The target is a host attachment protein from Chloroflexota, and the chain shown may be only one domain of it.

Target sequence: MTRNVGLWIDHKNAYLVWLGENRIQVIPSNLTPRVRTGATRIGGLYNQGLDSELGHNDRYQHQLREYYENVIQAIREAERIFVMGPGEAKHEFEKALQKHKDLRGRLLKLEPADKMTQRQLVARVRQFFTQELAA

The binder is a minibinder of 94 residues.

Starting binder sequence: MEEMLEELLEAALELLEEGESDSDAWVDVDGRRFYLKLERDSDYDPSDEDSWGIELYVKDMESNKGSYFFGDEEDFTEEGLREFFREFLEEDAR

Here is the predicted structure of the unmutated complex.
Amino acid sequence: MTRNVGLWIDHKNAYLVWLGENRIQVIPSNLTPRVRTGATRIGGLYNQGLDSELGHNDRYQHQLREYYENVIQAIREAERIFVMGPGEAKHEFEKALQKHKDLRGRLLKLEPADKMTQRQLVARVRQFFTQELAA
Amino acid sequence: MEEMLEELLEAALELLEEGESDSDAWVDVDGRRFYLKLERDSDYDPSDEDSWGIELYVKDMESNKGSYFFGDEEDFTEEGLREFFREFLEEDAR
Repeated sequence: MTRNVGLWIDHKNAYLVWLGENRIQVIPSNLTPRVRTGATRIGGLYNQGLDSELGHNDRYQHQLREYYENVIQAIREAERIFVMGPGEAKHEFEKALQKHKDLRGRLLKLEPADKMTQRQLVARVRQFFTQELAA
Repeated sequence: MEEMLEELLEAALELLEEGESDSDAWVDVDGRRFYLKLERDSDYDPSDEDSWGIELYVKDMESNKGSYFFGDEEDFTEEGLREFFREFLEEDAR
């Protein structure tokens, strides 16, 4: 049977809905809180913490890559993938997904979506694949 | 995994039997802690395929991985719950 997955993703959690299943899988990012940077870049001595800033951002970027790889491993069996999210995570996830040649071409749509309830998420995923598969 | 599965299943069956609209429990097994929450929707519309009357959430408090199981009384059988927890524990072990 063809496996179809929809997901809503931000920098905190990915919510996975497999078509035909009555469950939602939740994968956490487990990110360390982002160190505030750049907002005080205009001036002052306070901005002298650049090396500390870069060190924190390197760890944050590594954690993000690891998070996206965990999600990719979880959806690796999907033949069709629908991705939603409110911000940059969905775009960063798409970039990570494209590095996997065996999954290339399986991403059917990347859609902006603000946070929604579990019912709304399940409904949107079912609606998308109903329309996509009705050919 | 079998011991964790049976403890989670037993706890979920107890929550289901309680019949409350909103109930939860901690499950401690083999040094792991899981959180279970069961919710019943009094506004459930059985004619709406995107509506469900019962929802069960499980979270492993160490990994922060979680999963939702949803449906109606026909889905919330011992066999259905056992299959759900088996899937969750296999995913959590990755």

Every structure and every change in binding described here comes from a computational model; none has been observed in an experiment.

The site on the target has two main parts. One is a strand running from Arg23 to Pro28, flanked by loop residues Glu21, Asn22 and Asn30. The other is a helical face that includes Gln118, Arg119, Val122, Ala123 and Arg126. In the starting model, binder strand 4 runs along the target strand: Gly66, Tyr68 and Phe70 form backbone-to-backbone hydrogen bonds with target Val26, Ile24 and Asn22. Binder Trp52, in a loop, lies against target Gln118, Arg119 and Val122. Acidic binder residues face target arginines: Asp41 pairs with Arg119, Asp50 with Arg126, and Glu87 and Glu91 with Arg23.

What happens when Phe69 to Met and Phe70 to Ala, both in strand 4, are combined with Glu87 to Ala in helix 2?

Prediction: this design is predicted to bind much worse than the parent sequence, which stays unchanged. In the parent, Phe69 touches target Asn22, Phe70 covers Asn22, Arg23, Ile24 and Val122, and Glu87 forms a salt bridge with Arg23. The model does not settle on a reliable placement for the variant, so its new contacts cannot be read. Losing two aromatic rings and a negative charge plausibly hurts, but the three effects cannot be separated.

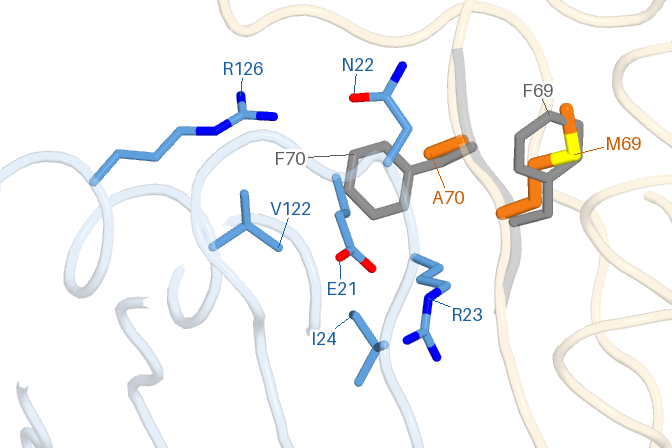
Phe70 to Ala and Phe69 to Met, laid onto the earlier design's pose near target Asn22, Arg23, Ile24 and Val122, with the old side chains gray, the new ones orange and the target's residues blue. Only one of the repeated predictions is pictured each time, with dashes for its possible hydrogen bonds; the text goes by what most predictions agree on, which may be fewer bonds.

Does the loop residue Asp50 need its negative charge, or will Asp50 to Asn serve?

Prediction: the modelled interface neither improves nor deteriorates noticeably, and the parent sequence is kept. Asp50 touches target Ala123 and forms a salt bridge with Arg126. Asn50 keeps the Ala123 contact and replaces the salt bridge with a hydrogen bond to Arg126. A neutral polar group of similar size seems to be an adequate stand-in.

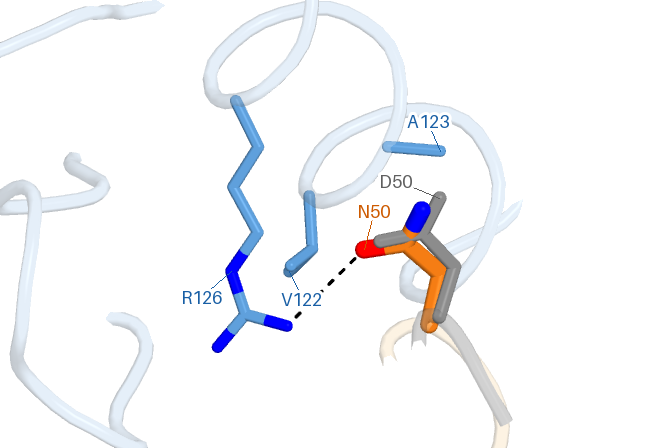
Asp50 to Asn beside target Val122, Ala123 and Arg126.

If the charge at position 50 is kept but the side chain is lengthened, as in Asp50 to Glu, how does binding respond?

Prediction: binding is again predicted to be essentially unchanged, and Asp50 remains in the parent sequence. Glu50 still touches target Ala123, but the salt bridge with Arg126 disappears, as does the hydrogen bond from the backbone of neighbouring Glu49 to Arg126. The contacts do not explain why these losses carry no visible cost.

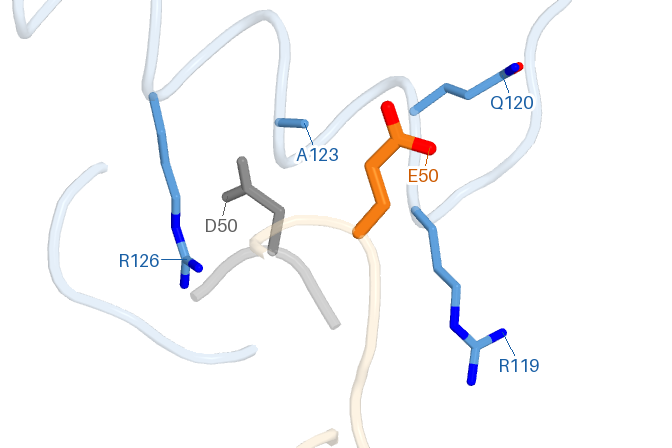
Asp50 to Glu beside target Arg119, Ala123 and Arg126.

What if Asp50 to Asn returns, now joined by Tyr68 to Ile in strand 4 and Glu87 to Gln in helix 2?

Prediction: a large predicted gain, so all three substitutions enter the parent sequence. Asn50 again hydrogen-bonds to target Arg126. Ile68 keeps the backbone pairing with Ile24 and its contacts with Ile24 and Gln118, while giving up Tyr68's contact with Val26 and hydrogen bond to Gln118. Gln87 exchanges a salt bridge with Arg23 for a hydrogen bond and direct contact. Elsewhere, binder Glu55 now forms a salt bridge with target Arg119. Since Asp50 to Asn alone changes little, the gain probably involves Ile68, Gln87 or the combination; a nonpolar side chain beside Ile24 is chemically sensible, but its share is unknown.

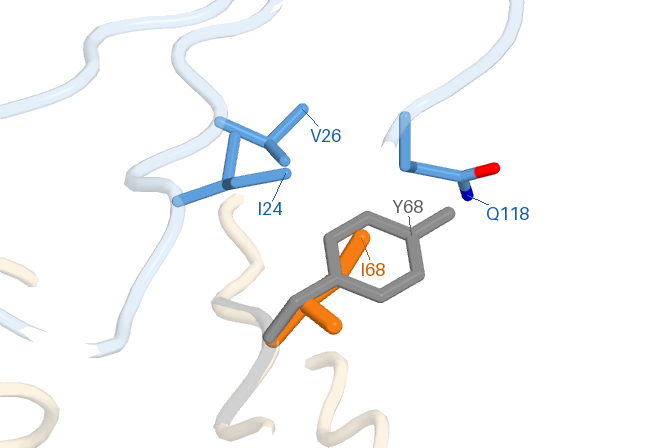
Tyr68 to Ile beside target Ile24, Val26 and Gln118.

Glu55 sits in strand 3. Can a greasy side chain take its place, as in Glu55 to Leu?

Prediction: this substitution is predicted to weaken binding severely, and the parent sequence keeps Glu55. The salt bridge with target Arg119 is gone, and Leu55 merely grazes Gln118. Two contacts appear elsewhere, Asp41 against Arg119 and a hydrogen bond from Gln87 to Glu21, without rescuing the design. The likely reason is that leucine cannot offer arginine a negative charge.

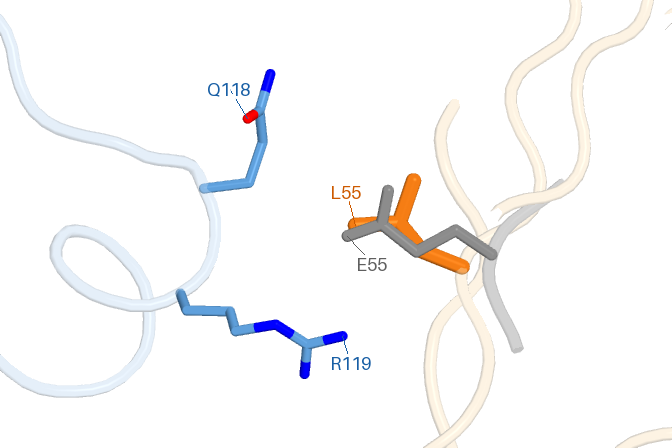
Glu55 to Leu beside target Gln118 and Arg119.

Lys65 lies in strand 4. Does it matter which positively charged residue stands there, as Lys65 to Arg asks?

Prediction: the modelled interface improves, and Arg65 joins the parent sequence. Lysine and arginine both rest against target Pro28, and no other contact is seen to change. Both are long and positively charged, so the listed contacts do not show where the advantage comes from.

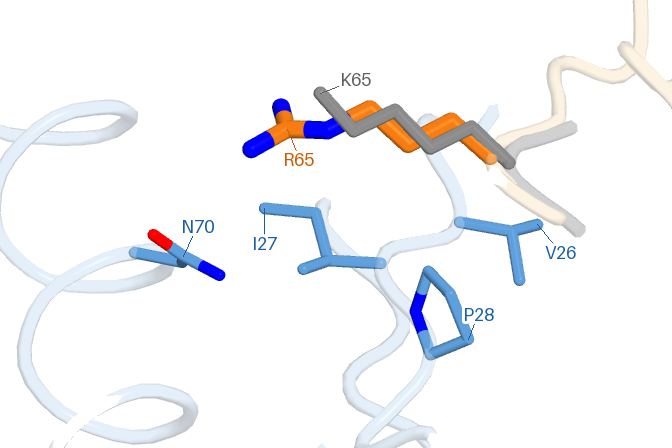
Lys65 to Arg beside target Val26, Ile27, Pro28 and Asn70.

How does the interface take a bulkier strand residue, Gly66 to Trp, together with Phe70 to Val and Phe84 to Tyr in helix 2?

Prediction: a large predicted loss; the parent sequence stands. Before the change, Gly66 pairs backbone to backbone with target Val26, Phe70 does the same with Asn22 while covering Asn22, Arg23, Ile24 and Val122, and Phe84 touches Arg23. The variant has no trustworthy modelled placement, so its contacts are unknown. Tryptophan's bulk in place of glycine may be one problem, but the blame cannot be divided among the three.

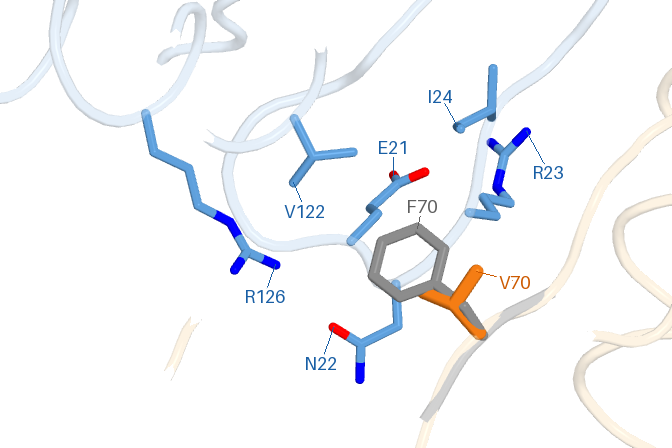
Phe70 to Val near target Asn22, Arg23, Ile24 and Val122.

Would a much smaller addition at the same glycine, Gly66 to Ala, be tolerated?

Prediction: the design is predicted to bind worse, so Gly66 remains in the parent sequence. Ala66 keeps the backbone pairing with target Val26 and even adds contact with it. However, the side chain of neighbouring Ser67 loses its hydrogen bond to the backbone of Ile24. Even one extra methyl group may crowd this stretch of strand.

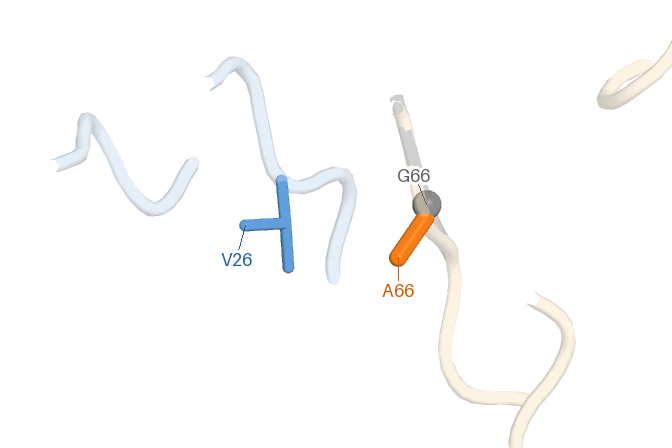
Gly66 to Ala beside target Val26.

Ser63, in the loop just before strand 4, could become another hydroxyl residue. What does Ser63 to Thr do?

Prediction: binding is predicted to weaken greatly, and the parent sequence keeps Ser63. The backbone at position 63 still hydrogen-bonds to target Asn30 in both versions. The only recorded loss is farther along, where Phe70 no longer touches Ile24. That seems a small change for so large a penalty, and the contacts leave most of it unexplained.

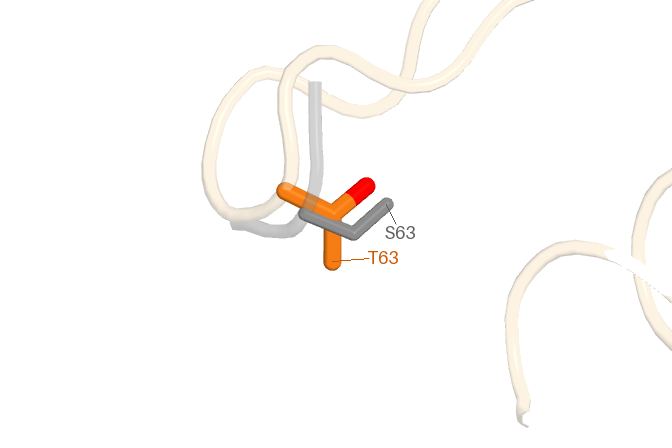
Ser63 to Thr, with no target residue close enough to be drawn.

Asn64 opens strand 4. Can the same amide sit on a longer side chain, as in Asn64 to Gln?

Prediction: a predicted loss, and Asn64 stays in the parent sequence. Asn64 touches target Pro28 and hydrogen-bonds to Asn30. Gln64 touches both residues but no longer makes the hydrogen bond. The chemical group is unchanged, so the extra length probably matters.

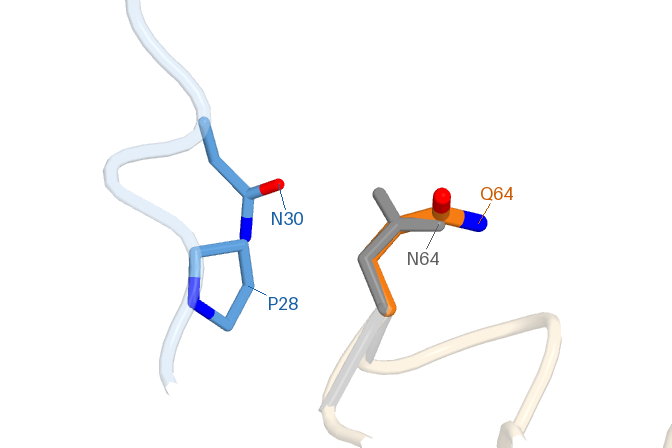
Asn64 to Gln beside target Pro28 and Asn30.

What becomes of the loop if its large aromatic residue turns acidic, Trp52 to Asp?

Prediction: the modelled interface deteriorates badly, and the parent sequence retains Trp52. The tryptophan covers target Gln118, Arg119 and Val122. Asp52 keeps only the backbone hydrogen bond to Arg119. Nearby, the Glu49 backbone bond to Arg126 and both Asn50 contacts, with Ala123 and Arg126, also vanish. A small charged group cannot replace the broad aromatic surface, which may also help to hold the loop in place.

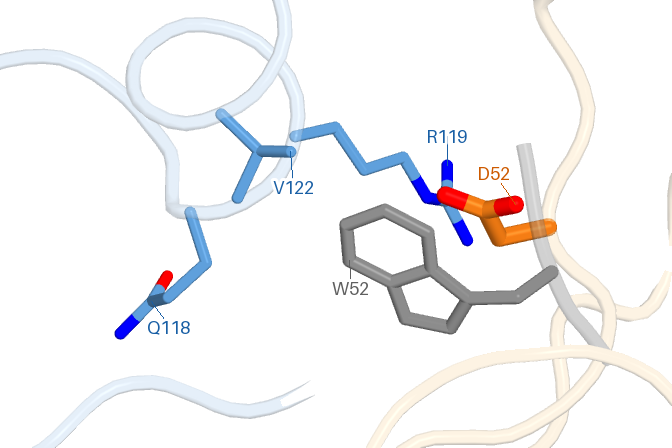
Trp52 to Asp beside target Gln118, Arg119 and Val122.

How does Asn64 to Gln fare in company with Leu5 to Val in helix 1 and Glu55 to Gln in strand 3?

Prediction: this trio is predicted to bind worse than the parent sequence, which is unchanged. Position 5 has no steady contact with the target before or after. Gln55 loses the salt bridge with Arg119 and hydrogen-bonds to Gln118 instead. Gln64 keeps Pro28 but loses the hydrogen bond to Asn30. The lost charge and lost bond both fit a weaker interface, though their shares are unresolved.

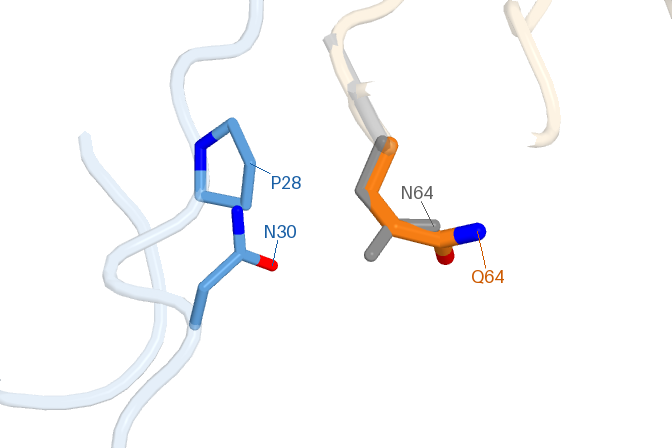
Asn64 to Gln, from the three-substitution design, beside target Pro28 and Asn30.

Three adjacent loop residues now change together: Glu49 to Gln, Asn50 to Leu and Ser51 to Thr. Does the loop hold?

Prediction: a severe predicted loss, leaving the parent sequence as it was. The Glu49 backbone hydrogen bond to target Arg126 has no counterpart in the variant. Leu50 only brushes Arg119 and Ala123, losing Asn50's hydrogen bond to Arg126, while Thr51 gains a fuller contact with Arg119. Leucine's side chain cannot hydrogen-bond, a plausible part of the trouble, but no single substitution can be blamed.

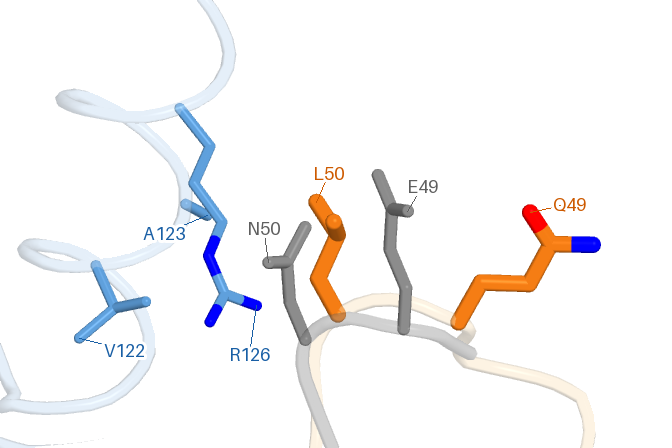
Asn50 to Leu and Glu49 to Gln beside target Val122, Ala123 and Arg126.

Away from the contacts, in strand 2, does Arg32 to Lys register at all?

Prediction: binding is predicted to stay level, and the parent sequence keeps Arg32. Neither side chain makes steady contact with the target, and the positive charge is conserved. A quiet result is therefore unsurprising.

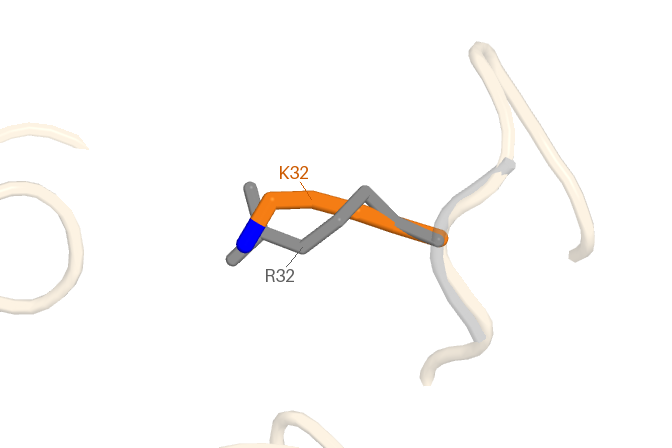
Arg32 to Lys, with no target residue close enough to be drawn.

What if Glu49 to Val and Glu55 to Ala remove two acids while Gln87 to Glu restores one?

Prediction: the design is predicted to bind far worse, and the parent sequence holds. Val49 still makes the backbone hydrogen bond to target Arg126. Ala55 loses the salt bridge with Arg119, and Glu87 just skims Arg23, where Gln87 had a hydrogen bond and closer contact. New contacts from Tyr57 to Gln118 do not compensate. Losing the charge at position 55 is a likely contributor, not a proven sole cause.

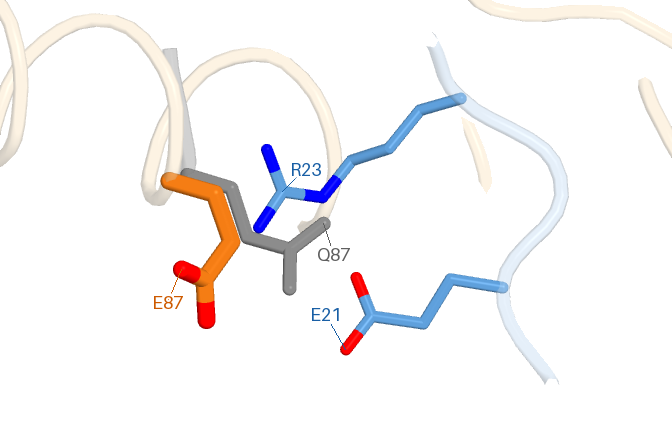
Gln87 to Glu beside target Glu21 and Arg23.

Can other rings substitute in three places at once: Trp52 to Phe, Arg65 to His and Phe70 to His?

Prediction: the modelled interface deteriorates sharply, so the parent sequence is retained. Phe52 still covers target Arg119 and Val122 but loses Gln118 and the backbone hydrogen bond to Arg119. His65 keeps Pro28. His70 keeps all of Phe70's contacts and adds a hydrogen bond to the backbone of Arg23; Ile68 also gains contact with Val26, and Asp75 a hydrogen bond to Asn22. Phenylalanine's smaller ring at 52 and histidine's greater polarity at 70 may both count against the design, but the trial cannot separate them.

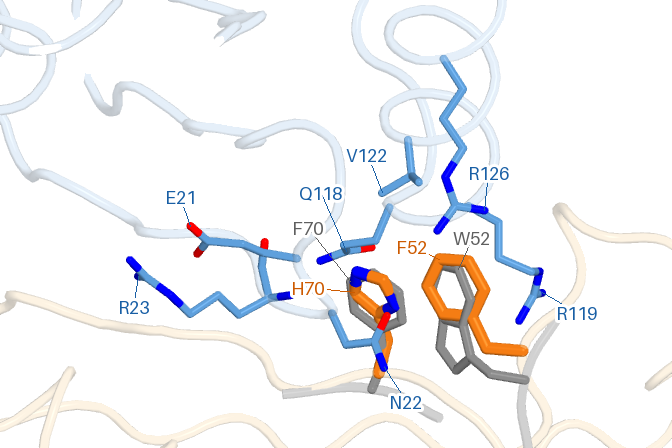
Phe70 to His and Trp52 to Phe near target Asn22, Arg23, Gln118, Arg119 and Val122.

How much is lost by trimming Glu55 to Ser and Ser63 to Ala, with Arg94 to Lys near the end of the chain?

Prediction: a large predicted loss, and none of the three enters the parent sequence. Ser55 has no salt bridge with target Arg119, Ala63 no longer shows the backbone hydrogen bond to Asn30, and Lys94 loses a faint contact with Gln73. Phe84 and Gln87 also lose their contact with Arg23. The missing charge at position 55 again fits the result, without accounting for it alone.

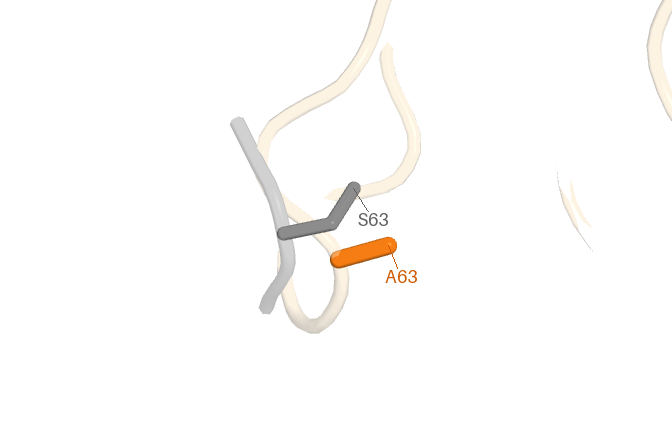
Ser63 to Ala, with no target residue close enough to be drawn.

Finally, what does a longer and negatively charged side chain do at the start of strand 4, in Asn64 to Glu?

Prediction: this substitution is predicted to weaken binding, and the parent sequence keeps Asn64. Glu64 still rests against target Pro28, but the hydrogen bond to Asn30 is gone. Glutamine, longer but neutral, loses the same bond, so the added length is a more economical explanation than the charge.

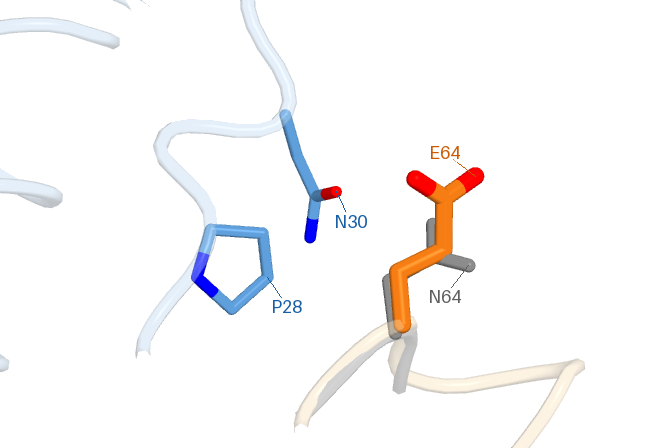
Asn64 to Glu beside target Pro28 and Asn30.

The best design overall is therefore the starting sequence with Asp50 to Asn, Lys65 to Arg, Tyr68 to Ile and Glu87 to Gln. It is predicted to bind far better than the start.

Final binder sequence: MEEMLEELLEAALELLEEGESDSDAWVDVDGRRFYLKLERDSDYDPSDENSWGIELYVKDMESNRGSIFFGDEEDFTEEGLREFFRQFLEEDAR

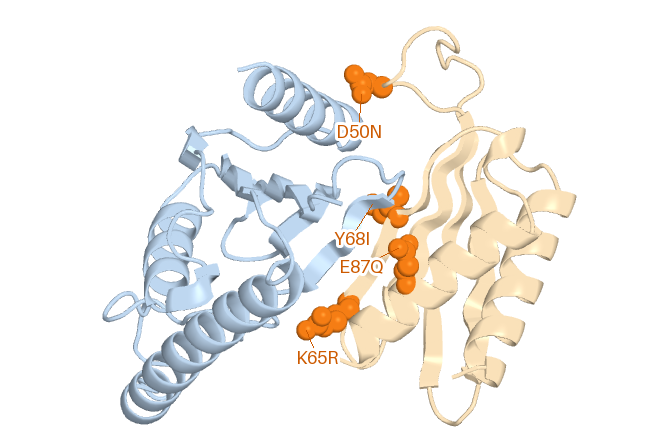
The whole final complex, with the target pale blue, the binder pale orange and the side chains that differ from the start shown as orange spheres.

What does this target want from a binder? The predictions favor a strand that pairs with the target's Asn22 to Val26 edge. Within it, position 66 is best left as glycine, since even alanine is predicted to cost binding. Asparagine suits position 64, where both longer side chains lose the hydrogen bond to Asn30. Arginine is preferred over lysine at 65, for reasons the contacts do not show. Isoleucine at 68 and glutamine at 87 belong to a strongly favored combination, but neither has been tested alone. Phenylalanine at 70 looks valuable because every design that replaces it is predicted to do much worse, though always with other changes present.

Against the helical face, the predictions favor a large aromatic residue at 52, with tryptophan the safest choice, and a negative charge at 55 to meet Arg119. Leucine alone at 55 is heavily penalized, and the uncharged replacements tried in combinations also fare worse. Position 50 is more forgiving: aspartate, asparagine and glutamate score alike in the starting background, whereas leucine appears only in a poor combination. Serine at 63 should be left alone, even though the contacts barely explain why threonine does so badly.

The things to avoid are extra bulk at 66, longer side chains at 64, loss of the charge at 55 and loss of the aromatic surface at 52. A new contact elsewhere is not a reliable repair, since several weakened designs gain one and are still predicted to bind worse.